Mutants of a minibinder against an MmcQ/YjbR family protein

The target was an MmcQ/YjbR family DNA-binding protein from the Sinorhizobium/Ensifer group.

Target sequence: MLTEELEKLALSLPGTQENAHFGTRDFRVGKRIFMSLPEAGRVVFKFTRDQQRMLLEMEPGVCAAVPGGWGDRGWTSLYFVGADEELIRQSMETAWRNVAPKNLVRKNGRH

Starting binder sequence: QFFFNGLSREEQIELASKLLRRERERLRAANPGISEAEVEARAGRLLDAMAPFLEGPSIYHELRQ

Structure prediction before any mutation:
């Protein structure tokens, strides 16, 4: 998956806006960030601790917890170059669900 | 498919089974000479990590075989 494709996919999620302050690219719903692009080939998603643990066991060559307190709060790096595109797409949607208002989640997630 | 959200009981069993088979294959390929007991123990870590997303203990116990 190319970085441009990842960006377009993120902006397709209901209520998602990009904010590029201080050279950092963050994607948010309202004021809640669910995704960032800190460098080429690496995306960071906001996961619950249970989601993070599952992915670290499932995909140890693709996923790593962000170091320190951010990782302890569920922020997780995915190295998306050469990774399964469906893994990246589903991870992004999962992170978006973690922060999106419940009415948006219900419309997007049922069907 | 990598996440359990919205899946029926049958779909959860099928996905978890597929992911566990993939993990066992990965372990055997990465570790020549590994015992089947150790493969099962390490695959159990993935099953434990999936457990919070499964729709109850009966699915977990069925997957332990």

All structures and binding effects described here were computed, not measured.

1. R45M replaced an arginine in the binder's second helix that only grazed target E57. The mutation seemed to hurt predicted binding severely, and the mutant could not be placed reliably on the target. So slight a contact hardly explained the loss, though arginine's positive charge may have mattered near the acidic glutamate.

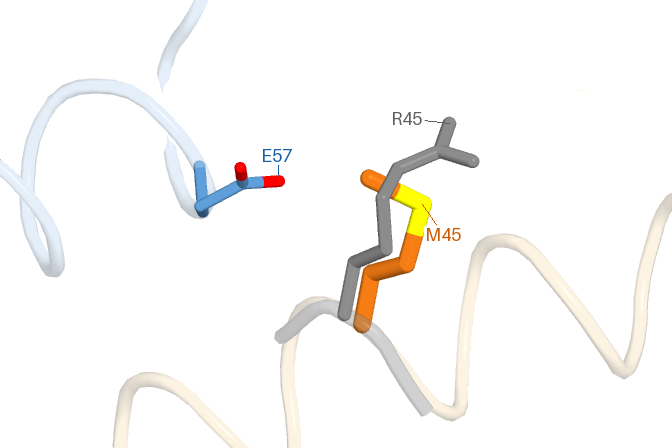
R45M beside target E57, with the old side chain in gray, the new one in orange and the target residue in blue. Here and below, any dashes link polar atoms that lie close in one sampled model; a bond that most other predictions lack is treated as absent in the text.

2. L19M/F53Y changed a first-helix leucine that rested on target M58 and a second-helix phenylalanine that lay against target D50, Q51 and M54. Our model estimated that the pair greatly diminished binding. No trustworthy complex emerged. Either methionine's flexibility or tyrosine's added hydroxyl could have disturbed the packing.

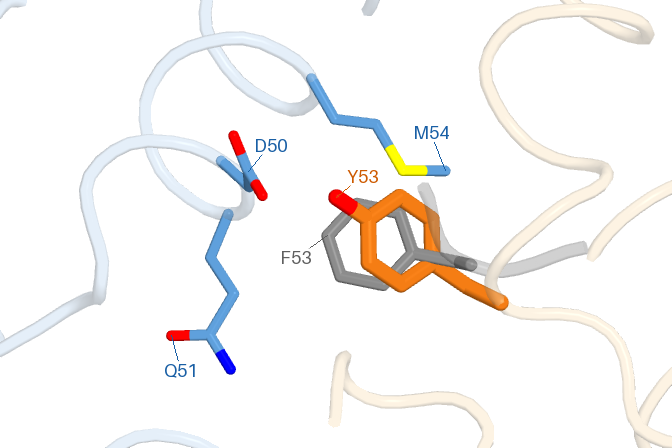
F53Y with target D50, Q51 and M54.

3. F3V shortened a residue in the binder's N-terminal loop that nestled among target M54, L55, Q90, S91 and T94. Predicted binding deteriorated sharply, leaving no dependable bound structure. Valine was probably too small to span the surface that the ring had covered.

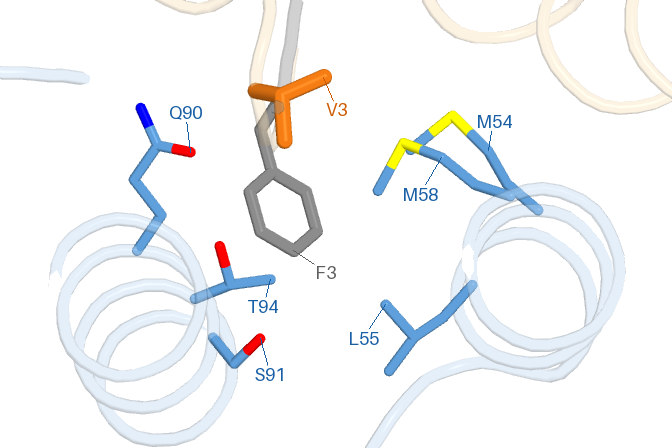
F3V with target M54, L55, M58, Q90, S91 and T94.

4. F2H/F3I altered that same ring and its loop neighbor F2, which touched target M58, D84, E86 and L87 and made a backbone hydrogen bond to Q90. The pair appeared very damaging to modelled binding, and the binder's placement became uncertain. Loss of nonpolar aromatic surface was a plausible cause, but the two effects could not be separated.

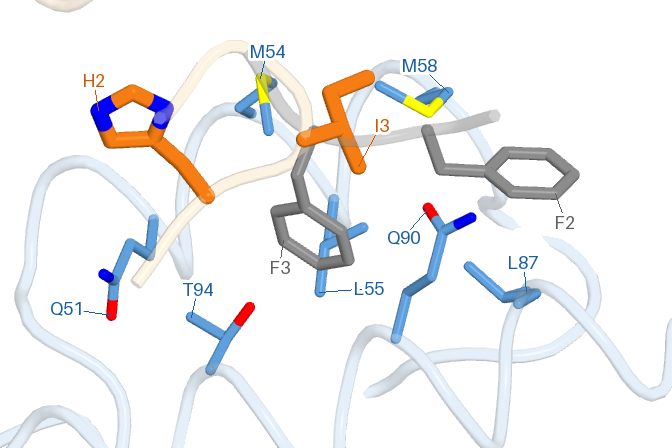
F2H/F3I overlaid on the earlier design's pose, with target Q51, M54, L55, M58, L87, Q90 and T94.

5. F4H changed the next phenylalanine in the loop, which leaned on target M54. The model estimated a large drop in binding and settled on no convincing arrangement. The smaller, more polar histidine was probably a poor partner for methionine's greasy side chain.

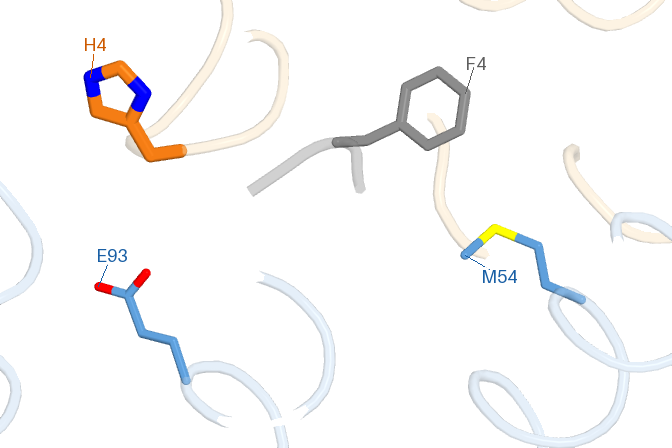
F4H overlaid on the earlier design's pose, with target M54 and E93.

6. F53L/H61N replaced the ring against target D50, Q51 and M54, along with a third-helix histidine that had no steady target contact. Predicted binding improved, and this became the best design so far. Binder L53 kept the same partners, N61 made no lasting contact, and binder A49 lost its packing against target M54. Leucine may have fitted more comfortably, though neither mutation could be credited alone.

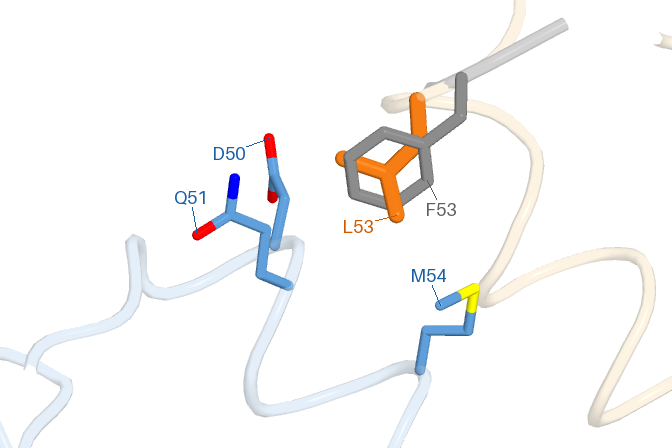
F53L with target D50, Q51 and M54.

7. F3R put arginine where the loop's phenylalanine met target M54, L55, Q90, S91 and T94. It seemed to hurt predicted binding badly, and no reliable complex was obtained. Arginine had the length that valine lacked, but burying its charge was probably costly, suggesting a need for both bulk and hydrophobicity.

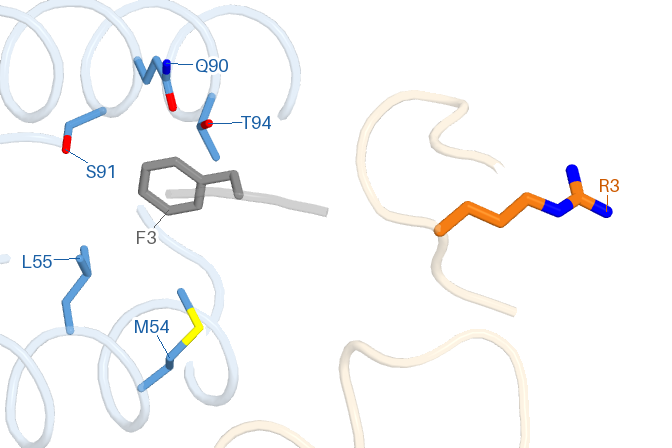
F3R overlaid on the earlier design's pose, with target M54, L55, Q90, S91 and T94.

8. L53W enlarged the second-helix residue lying against target D50, Q51 and M54. Our model estimated that this greatly weakened binding, and it could not position the mutant with confidence. Tryptophan's double ring probably crowded a site that had accommodated leucine and phenylalanine.

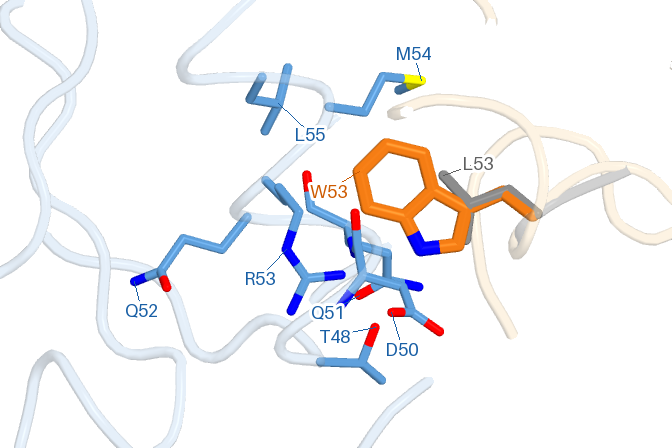
L53W overlaid on the earlier design's pose, with target residues including D50, Q51 and M54.

9. R22K exchanged the first-helix arginine that formed a salt bridge with target E59. Computed binding deteriorated. Binder K22 held no steady target contact, although binder A49 regained its packing against target M54. Lysine kept the charge but probably lacked the reach and hydrogen-bonding geometry of arginine's guanidinium group.

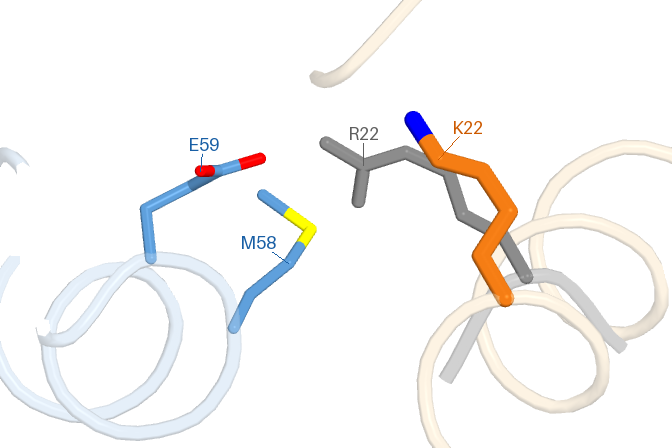
R22K with target M58 and E59.

10. L27A trimmed a first-helix leucine that made no persistent contact with the target. It seemed to help predicted binding and was carried forward with F53L/H61N. The alanine made no steady contact either, but binder R26 gained a salt bridge to target E59, while binder E23 came near the like-charged target E57. A small adjustment of the helix may have brought more attraction than repulsion.

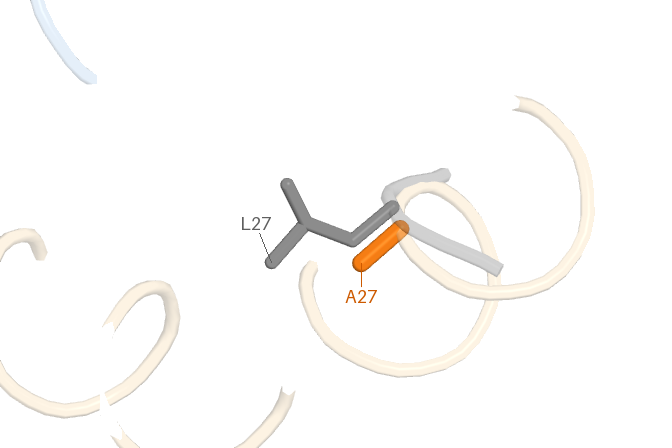
L27A, with no target residue near enough to be drawn.

11. N5P/L53F replaced a loop asparagine that rested against target R97 and restored phenylalanine beside target D50, Q51 and M54. The model estimated much weaker binding. Binder F53 kept leucine's partners, but P5 lost hold of the target, and binder F2 moved from target M58, E86 and L87 to Q51, L55 and T94. Proline's constrained backbone may have reshaped the loop, although its effect was not isolated.

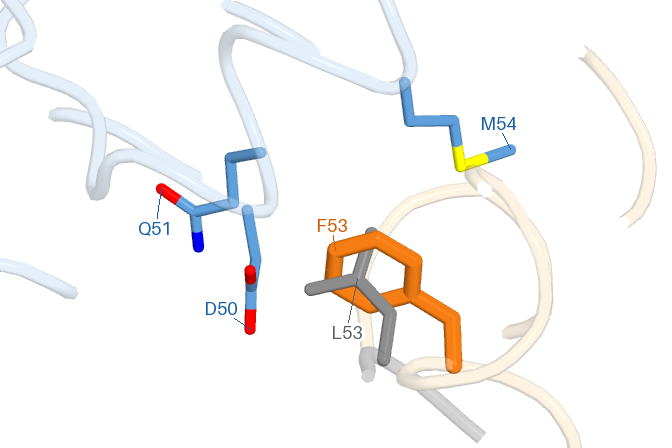
L53F with target D50, Q51 and M54.

12. L46H changed a second-helix leucine that sat against target E57 and M58. Predicted binding fell steeply, with no well-defined complex to inspect. A polar ring was probably ill suited to covering methionine and the hydrocarbon part of glutamate.

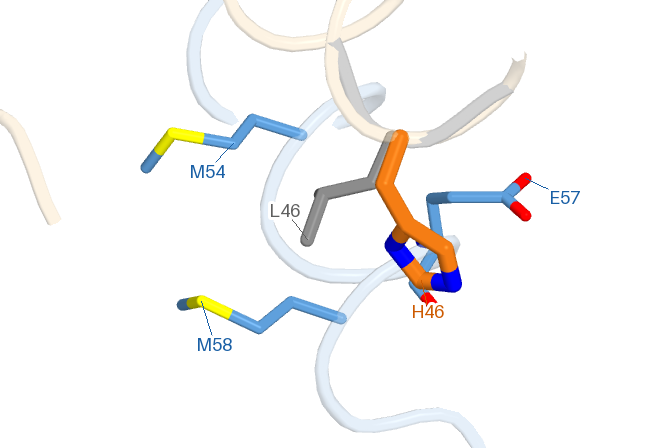
L46H overlaid on the earlier design's pose, with target M54, E57 and M58.

13. F2T/A49F removed the loop ring that touched target M58, E86 and L87, and enlarged a second-helix alanine that brushed target D50, R53, M54 and E57. Together they appeared to hurt computed binding greatly, and no credible placement was found. Threonine may have left a gap, the new ring may have clashed, or both.

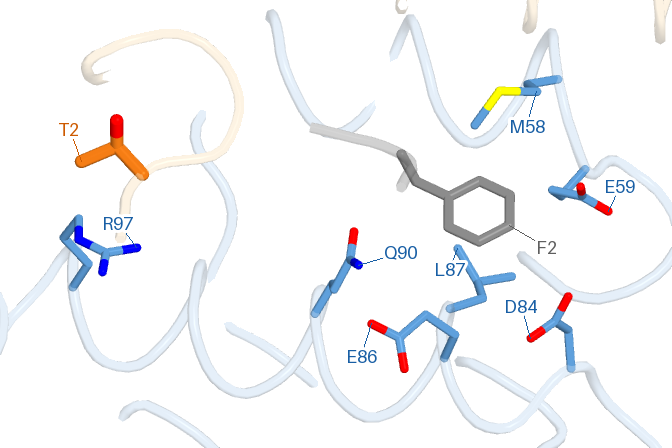
F2T overlaid on the earlier design's pose, with target residues including M58, E86, L87 and Q90.

14. L46A cut back the leucine that covered target E57 and M58. Our model estimated a large loss of binding and left the bound arrangement unresolved. Alanine was nonpolar but probably too short. Taken with L46H, this suggested that leucine's size and hydrophobicity both mattered.

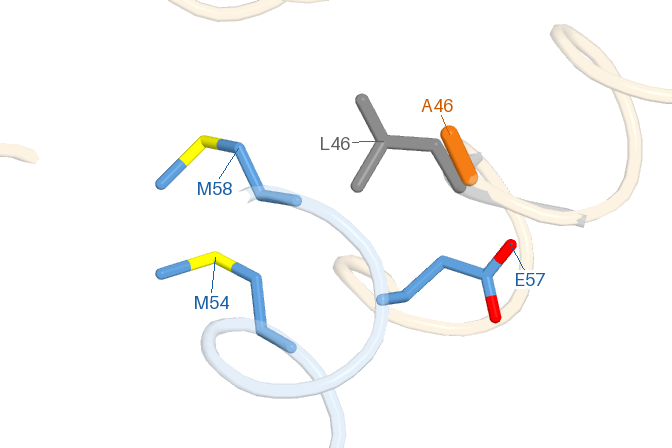
L46A overlaid on the earlier design's pose, with target M54, E57 and M58.

15. P52G replaced a second-helix proline that pressed against target D50. Predicted binding improved, and the mutation joined the best design so far. Glycine only skimmed D50, so the contacts did not explain the gain. Removing proline's rigid ring may have eased strain in the helix.

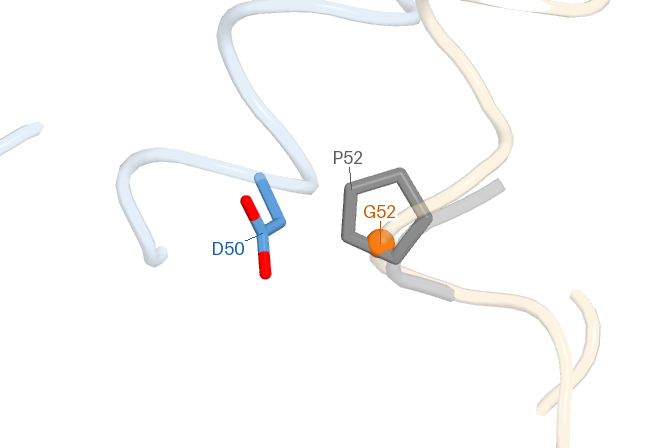
P52G with target D50.

16. F2E put glutamate at the loop position that contacted target M58, E86 and L87 and hydrogen-bonded through its backbone to Q90. It seemed to hurt predicted binding severely, and the mutant had no dependable placement. The likely reasons were lost hydrophobic packing and a new negative charge near target E86.

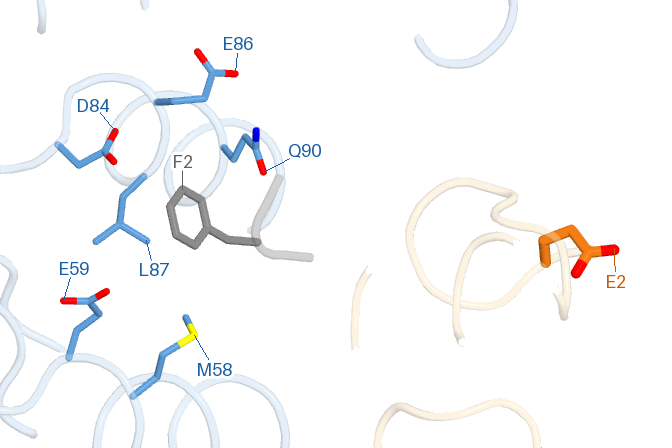
F2E overlaid on the earlier design's pose, with target M58, E59, D84, E86, L87 and Q90.

The best design overall carried L27A/P52G/F53L/H61N. It was predicted to bind far better than the start, and its interface was modelled with confidence.

Final binder sequence: QFFFNGLSREEQIELASKLLRRERERARAANPGISEAEVEARAGRLLDAMAGLLEGPSIYNELRQ

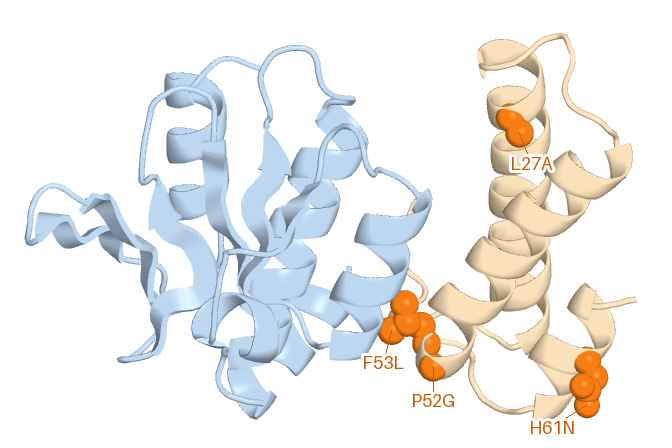
The whole final complex, with the target in pale blue, the binder in pale orange and the side chains that differ from the start as orange spheres.

Against this target, the predictions favored hydrophobic cover for the helical surface around M54 and M58. Much of it came from the binder's loop phenylalanines: F2 against target M58, E86 and L87, with a backbone hydrogen bond to Q90; F3 among target F47, M54, L55, Q90, S91 and T94; and F4 on target M54. The binder's helices added medium-sized nonpolar side chains, with L19 and L46 on target M58, and M50 and L53 on target M54.

Beside this patch, the predictions favored arginines facing acidic residues. In the final model, binder R22 and R26 formed salt bridges with target E59, and binder R45 with target E57. Small residues were preferred at binder positions 27 and 52, apparently for indirect reasons. The predictions argued against smaller, polar or charged replacements for the loop phenylalanines, a short or polar residue at binder position 46, tryptophan at 53, lysine at 22 and methionine at 45. Proline at binder position 5 was also suspect, though it was tried only alongside another mutation.